Student: The target is a PASTA domain-containing protein from Streptomyces, possibly just one domain of it, and the binder is an antibody Fv.

Target sequence: MRKGPILTLATVIALLALSQHAGKQTAELPDLHGMTLRRAQLTAREAGFRQLAGEDALGRHRVPLAGTHWTVCSQQPPPARHGITTLVTVRVVKTNERCPNPLTVGR

Starting Fv: VH: QVQLVQSGAEVKKPGASVKVSCKAFGYTFNDYIMHWVRQAPGQGLEWVGWIFDSDGFTNYAQKFQGRVTMTRDTSISTAYMELSRLRSDDTAVYYCAREVNFEGRDYAMDYWGQGTMVTVSS VL: DIQMTQSPSSVSASVGDRVTIACRASQSIGNGLNWYQQRPGKAPQLLIYAASNLHSGVPSRFSGSGSGTDFTLTINSLQPEDFATYYCQQNIDLPYTFGGGTKLEIK

Predicted structure:
Amino acid sequence: MRKGPILTLATVIALLALSQHAGKQTAELPDLHGMTLRRAQLTAREAGFRQLAGEDALGRHRVPLAGTHWTVCSQQPPPARHGITTLVTVRVVKTNERCPNPLTVGR
Amino acid sequence: QVQLVQSGAEVKKPGASVKVSCKAFGYTFNDYIMHWVRQAPGQGLEWVGWIFDSDGFTNYAQKFQGRVTMTRDTSISTAYMELSRLRSDDTAVYYCAREVNFEGRDYAMDYWGQGTMVTVSS
Amino acid sequence: DIQMTQSPSSVSASVGDRVTIACRASQSIGNGLNWYQQRPGKAPQLLIYAASNLHSGVPSRFSGSGSGTDFTLTINSLQPEDFATYYCQQNIDLPYTFGGGTKLEIK
Repeated sequence: MRKGPILTLATVIALLALSQHAGKQTAELPDLHGMTLRRAQLTAREAGFRQLAGEDALGRHRVPLAGTHWTVCSQQPPPARHGITTLVTVRVVKTNERCPNPLTVGR
Repeated sequence: QVQLVQSGAEVKKPGASVKVSCKAFGYTFNDYIMHWVRQAPGQGLEWVGWIFDSDGFTNYAQKFQGRVTMTRDTSISTAYMELSRLRSDDTAVYYCAREVNFEGRDYAMDYWGQGTMVTVSS
Repeated sequence: DIQMTQSPSSVSASVGDRVTIACRASQSIGNGLNWYQQRPGKAPQLLIYAASNLHSGVPSRFSGSGSGTDFTLTINSLQPEDFATYYCQQNIDLPYTFGGGTKLEIK
């Protein structure tokens, strides 16, 4: 069984550079609650996040393609500093639908 | 051919209500969202709200909340806008307009009705 | 609400001229801007969606550019049928809001 490669100075330098680069690529994820999905997508992208996905908060498996027709109920991860490659997921309802109570979702 | 045909002009007194209709032709009514936009004489365009033709879900601009009701009858492919407690500054042409998506990301109002003039005067 | 400011409010130009109309949003709207043309006594018609995309059937002399807060509609080689009022409209936040319009008068 191969144990692993012998690390050269160039390999160690490359790993350290990637580690430092990854540590510098964080951003503040804003609170997206109450935004339209389209505004949330724009806000997350302008903050530096690469990926944002929306899912139906009411469990009806609707595909939220129309960004201004949907409103953000909740997000993961919460508002804080995160790596910019973190997938931001928002749970959405049609604008003017009531957001679900987290304790009653999935009943 | 996609076409939106609106009901005729209305003259109303202050305090009355008006209900404008918008009949759709040439497309699957339930697959789209209908917007209502008004234009006072000599003025610009003002968004009133939208309705999902499929399930009747609505959103209204705040200034019309409580006075406007948007409905539809899917059996005759017709959307309606009712505005109550009319006042003179509600005098405008009221347009219905279909929203279309472009590749699931971008949205615009691609076809408009001919407009319905609503005049509110004593 | 997002305020949309158009300038100029009116412009006079000759057939064959190049005309530029500006639209400014009070906050970033990304590329969520549409342009409409309204000929006298007629309903508005879609010209451009998502800042720069010509709607089907719109002549190639029309073009749109910009992103964020500053947008431009350009008409190259003005034709007599281009006598109309032009409106920008944002669709990132509700309520949807329009610019005040630019009336194009042909000399």

Where is the site?

Tutor: It spans a helical stretch bearing R38, R39, L42 and E46, a loop leading through L65 and A66 into a short helix with T68 and H69, and a strand and loop from K94 to E97. Target residues have no prefix, while H: and L: mark the antibody's heavy and light chains, each numbered sequentially. Every structure and binding effect here is computed, not measured.

Student: How does L:S28L/L:N91Q compare with the start?

Tutor: It ranks far lower, so the start remains the current lead. L:S28, in CDR-L1, hydrogen-bonds to E46 and, through its backbone, to R39. L:N91, in CDR-L3, hydrogen-bonds to R38. Leucine cannot replace serine's hydroxyl, but the mutant has no reliable modelled placement, and either mutation could be responsible.

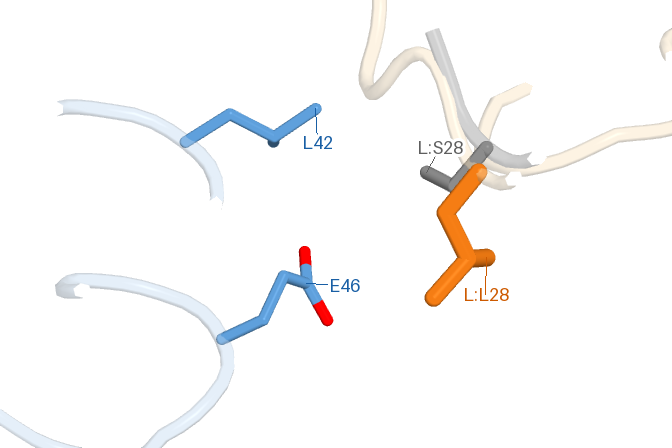
L:S28L beside L42 and E46, with the old side chain gray, the new one orange and target residues blue. Only one of the repeated predictions is pictured each time, with dashes for its possible hydrogen bonds; only those that persist from model to model count as bonds in the text.

Student: What about L:S28G/L:I29L?

Tutor: The calculation disfavors it. Glycine removes the side chain that reaches E46, while leucine reshapes a neighbor that only grazes R39 and L42. The new contacts are uncertain; a lost hydrogen bond and a looser CDR-L1 are both plausible causes.

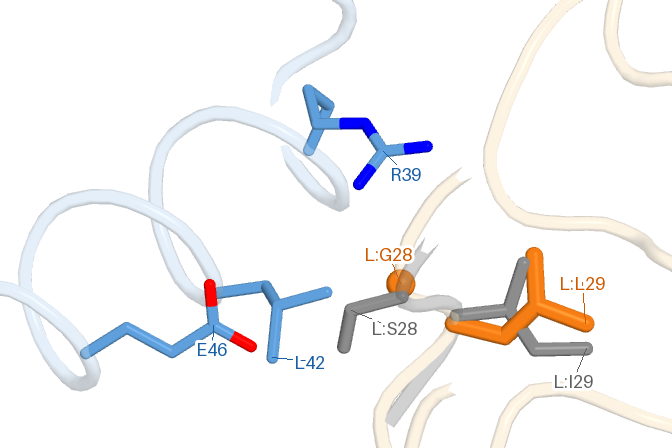
L:S28G/L:I29L with R39, L42 and E46.

Student: And L:N91W?

Tutor: It ranks lower. The small amide that bonds to R38 becomes a bulky ring system. Crowding is a reasonable guess, though the predicted complex is too uncertain to show it.

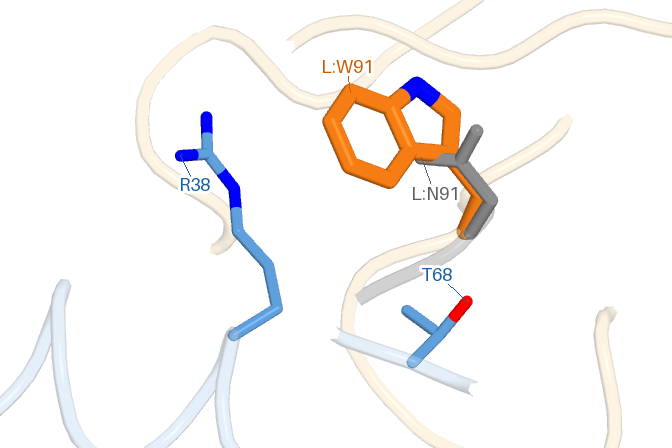
L:N91W with R38 and T68.

Student: What does L:Q27I do?

Tutor: It is disfavored too. This CDR-L1 glutamine only brushes R39, and the isoleucine mutant cannot be placed reliably, so the contacts do not explain the drop.

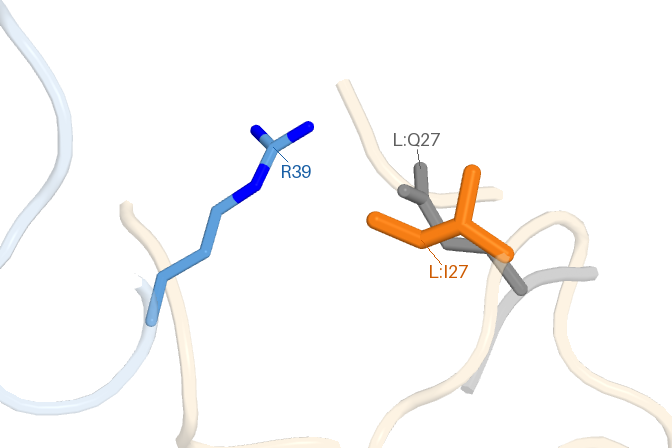
L:Q27I with R39.

Student: How about L:G32D?

Tutor: It ranks higher and becomes the current lead. Glycine at this CDR-L1 position hardly meets R38, whereas aspartate rests against it and forms a salt bridge. The hydrogen bonds from L:N91 to R38 and from H:Y107 to the A66 backbone disappear. Apparently the added negative charge, joining H:D106 around the positive arginine, outweighs those losses.

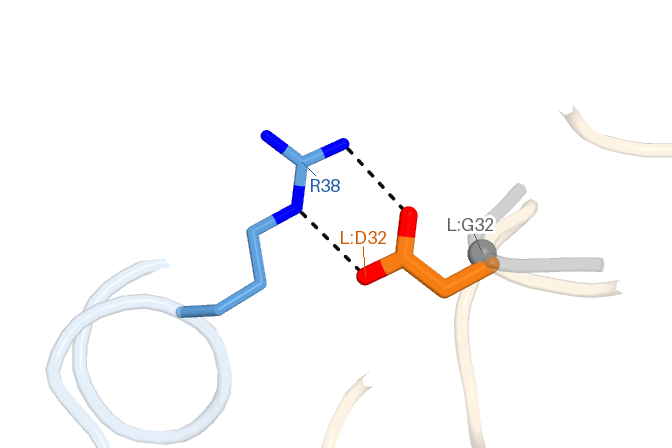
L:G32D with R38.

Student: With that carried forward, what about H:I33P?

Tutor: The calculation favors it, and it joins the current lead. Isoleucine in CDR-H1 lies against H69, while proline only skims it. H:F52 also loses its packing with H69, and H:Y107 regains its bond to the A66 backbone. Proline may restrain the loop in a useful shape, but the contacts offer no clear explanation.

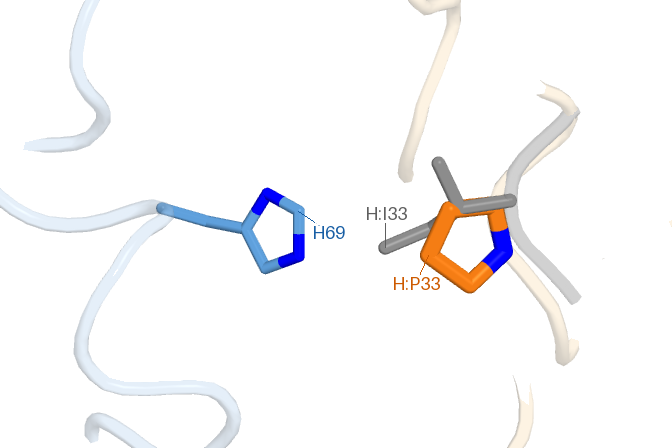
H:I33P with H69.

Student: And L:S28Y?

Tutor: It ranks far below the current lead. Serine's bonds to R39 and E46 give way to an unresolved interface. Since this mutation stands alone, the position itself matters. Tyrosine has a hydroxyl too, but its large, rigid ring probably cannot present it to E46 in the same way.

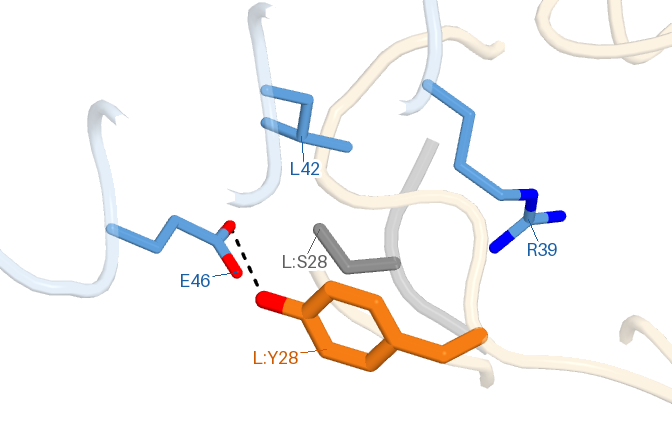
L:S28Y with R39, L42 and E46.

Student: What happens with L:I29H?

Tutor: It is strongly disfavored. Isoleucine has only glancing contact with R39 and L42, and the mutant's contacts are uncertain. This residue commonly points inward to support CDR-L1, so a polar ring might disturb the loop that presents L:S28 and L:D32.

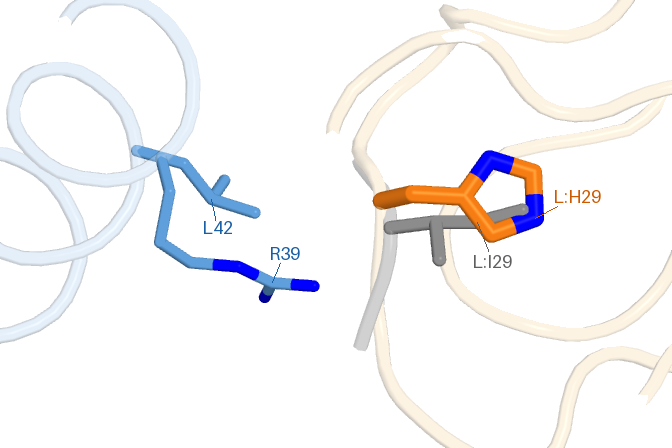
L:I29H with R39 and L42.

Student: How does H:F52D/H:Y107V fare?

Tutor: It ranks higher, and both mutations enter the current lead. In CDR-H2, a phenylalanine that scarcely reaches K94 becomes an aspartate that salt-bridges it and hydrogen-bonds to H69. In CDR-H3, valine stays against A66 but gives up tyrosine's bond to that residue's backbone.

Elsewhere, H:E99 settles against H69 and L:Y96 bonds to T68, while H:F57 leaves N96, and the backbone bonds from H:R105 to R38 and L:N91 to T68 vanish. Charge pairing with K94 is an appealing explanation, but neither mutation is tested alone.

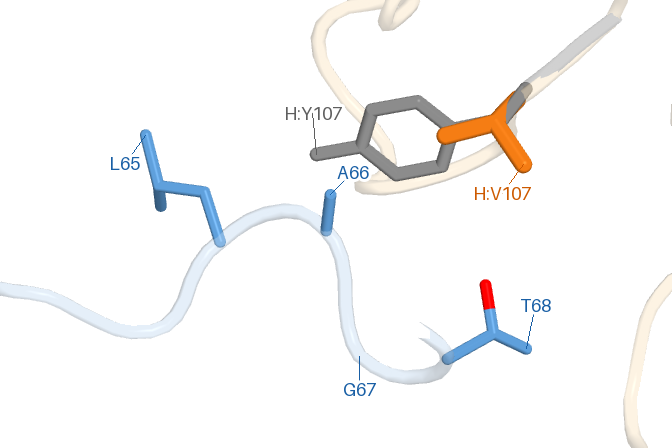
H:Y107V with L65, A66, G67 and T68.

Student: What about H:R105G/L:I92L/L:D93Y?

Tutor: The calculation strongly disfavors it. H:R105, in CDR-H3, is marginally in touch with R38 and L65. In CDR-L3, L:I92 nestles against R38, R39 and L42 and bonds through its backbone to T36, while L:D93 salt-bridges R39. Tyrosine removes that charge, leucine changes the branching, and glycine may loosen its loop. Without a trustworthy structure or separate mutants, the blame cannot be divided.

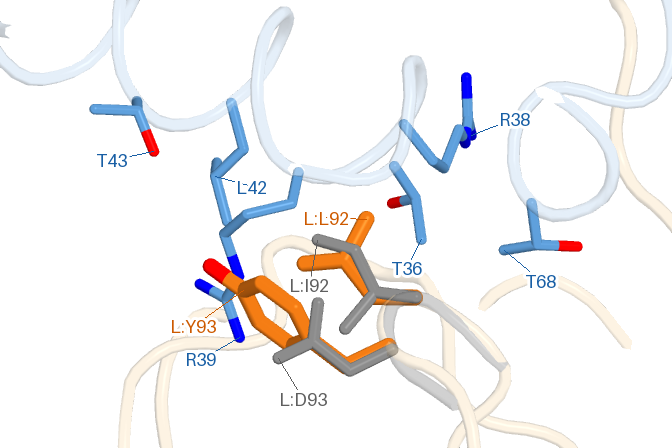
L:I92L/L:D93Y overlaid on the earlier design's pose, with T36, R38, R39 and L42.

Student: And H:N101Y?

Tutor: It ranks about the same, so the current lead stays. Asparagine in CDR-H3 lightly touches L65 and A66, and tyrosine makes fuller contact with L65. That extra packing brings no evident gain in predicted binding.

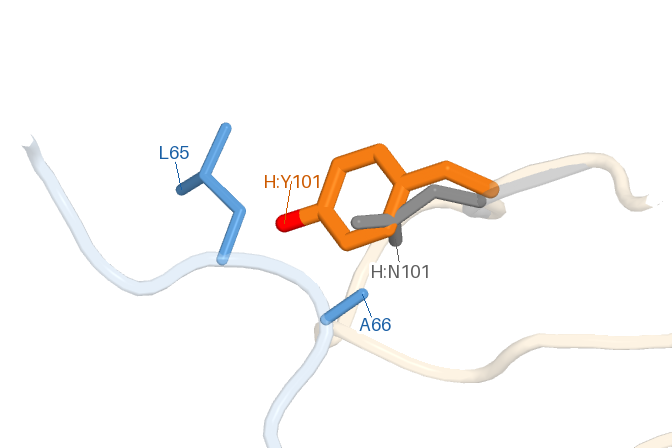
H:N101Y with L65 and A66.

Student: What does H:R105H do?

Tutor: The ranking is essentially unchanged, and arginine is retained. Both side chains merely skirt R38 and L65, which suggests little depends on the choice in this design.

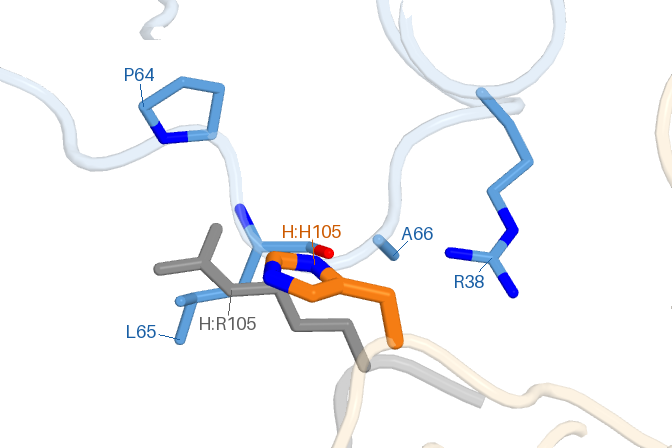
H:R105H with R38, P64, L65 and A66.

Student: How about H:T58Q/L:S28D?

Tutor: That mutant ranks far lower. Both positions keep their backbone hydrogen bonds, H:Q58 in CDR-H2 to N96 and L:D28 to R39. However, serine's bond to E46 is replaced by a negative charge beside that negative glutamate. Repulsion is the likely cause, although a contribution from H:T58Q cannot be excluded.

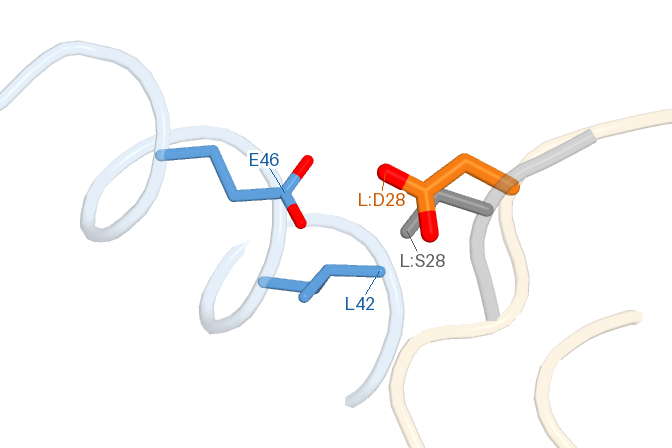
L:S28D with L42 and E46.

Student: What happens with H:G104D/H:V107F/L:S28R?

Tutor: It is favored and becomes the current lead. L:R28 keeps the backbone bond to R39 and lies along E46, forming a salt bridge where serine makes a hydrogen bond. H:F107 extends valine's contact with A66 to R38 and T68. Also in CDR-H3, H:D104 just reaches R38, whereas glycine has no steady contact.

The backbone bonds from H:R105 to R38 and L:N91 to T68 return, H:D52 presses against H69, and L:Y96 loses its hydrogen bond to T68. Complementary charge and fuller packing may both help, but the credit belongs to the set.

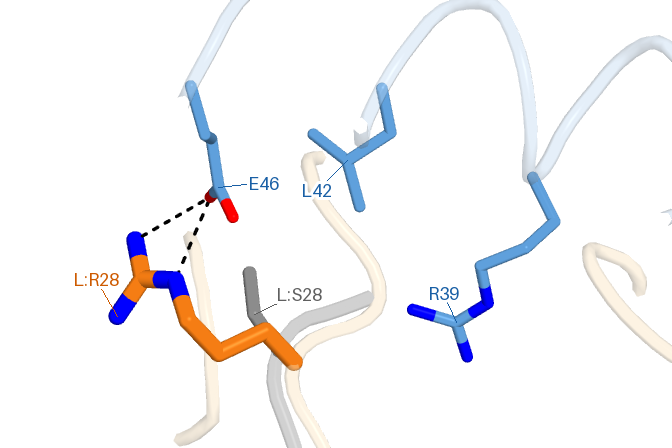
L:S28R with R39, L42 and E46.

Student: And H:W50L/L:I92D/L:Y96T?

Tutor: It ranks much lower. In the current lead, H:W50 in CDR-H2 rests on H69, L:Y96 in CDR-L3 on T68, and L:I92 on R38, R39 and L42. The mutant yields no dependable arrangement, plausibly because so much nonpolar surface is removed. Aspartate might seem suited to the nearby arginines, but their hydrocarbon stems also offer surface for packing.

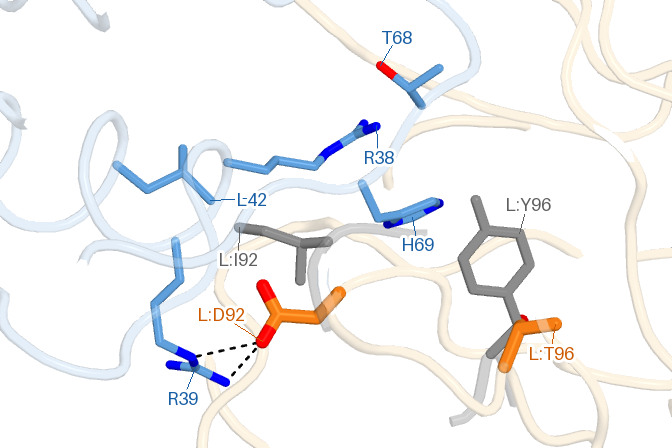
L:I92D/L:Y96T with R38, R39, L42, T68 and H69.

Student: What about L:R28S/L:D93Y?

Tutor: This pair is heavily disfavored. It removes the charges that bridge to E46 and R39, and the resulting interface is uncertain. Serine is compatible with earlier leads, and both mutants containing L:D93Y fall sharply, so suspicion rests on the tyrosine, though it is never isolated.

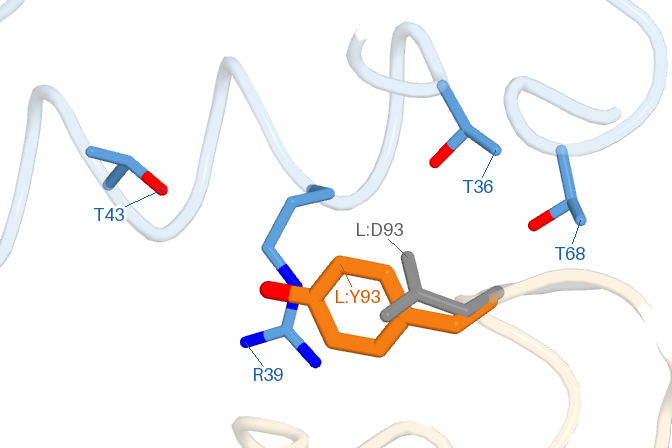
L:D93Y overlaid on the earlier design's pose, with T36, R39, T43 and T68.

Student: How does H:F57N/H:R105G/L:I92Y fare?

Tutor: It ranks far lower, leaving the current lead in place. There, H:F57 in CDR-H2 lies against K94 and E97. H:R105 now contacts L65 and bonds to the P64 backbone, besides its own backbone bond to R38. L:I92 fits against the helix, with backbone bonds to T36 and T68. The mutant's geometry is unresolved, so lost heavy-chain contacts and crowding by tyrosine are only possibilities.

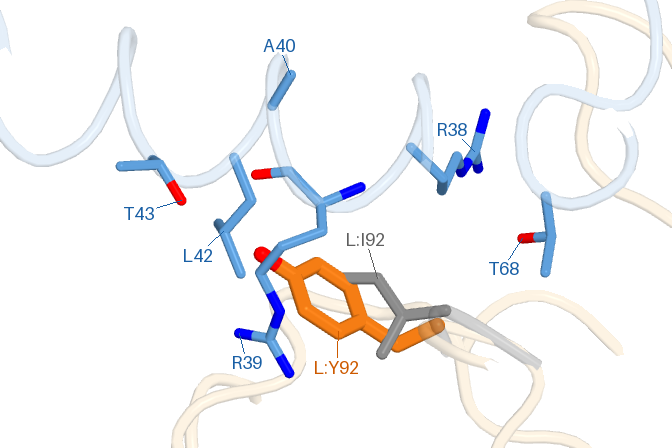
L:I92Y overlaid on the earlier design's pose, with R38, R39, L42 and T68.

Student: Which design ranks highest overall?

Tutor: The one carrying H:I33P/H:F52D/H:G104D/H:Y107F/L:S28R/L:G32D. It ranks far above the start, and its interface is predicted with confidence.

Its sequence: VH: QVQLVQSGAEVKKPGASVKVSCKAFGYTFNDYPMHWVRQAPGQGLEWVGWIDDSDGFTNYAQKFQGRVTMTRDTSISTAYMELSRLRSDDTAVYYCAREVNFEDRDFAMDYWGQGTMVTVSS VL: DIQMTQSPSSVSASVGDRVTIACRASQRIGNDLNWYQQRPGKAPQLLIYAASNLHSGVPSRFSGSGSGTDFTLTINSLQPEDFATYYCQQNIDLPYTFGGGTKLEIK

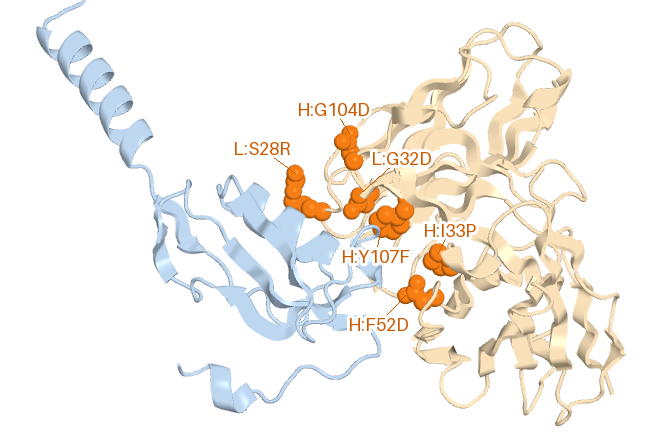
The whole final complex, with the target pale blue, the binder pale orange and side chains that differ from the start as orange spheres.

Student: So what does this target want from a binder?

Tutor: The predictions favor acidic side chains facing its basic ones: L:D32 and H:D106 at R38, L:D93 at R39, H:D52 and H:D53 at K94, and H:D55 at R62. Of these, only L:D32 is tested alone. E46 calls for the opposite, a hydrogen-bond donor such as L:S28 or the positive L:R28.

They also favor close nonpolar packing, with L:I92 against the helix, H:F107 across R38, A66 and T68, H:W50 at H69, L:Y96 at T68, and H:F57 at K94 and E97, although that evidence comes from combined mutations. H:P33, L:Q27 and L:I29 are preferred to the alternatives tried, perhaps for loop shape.

For predicted binding, avoid tyrosine and probably negative charge opposite E46, tryptophan in place of L:N91, and combinations that replace L:I92 or strip the charge from L:D93. Expect little from extra packing against L65 alone.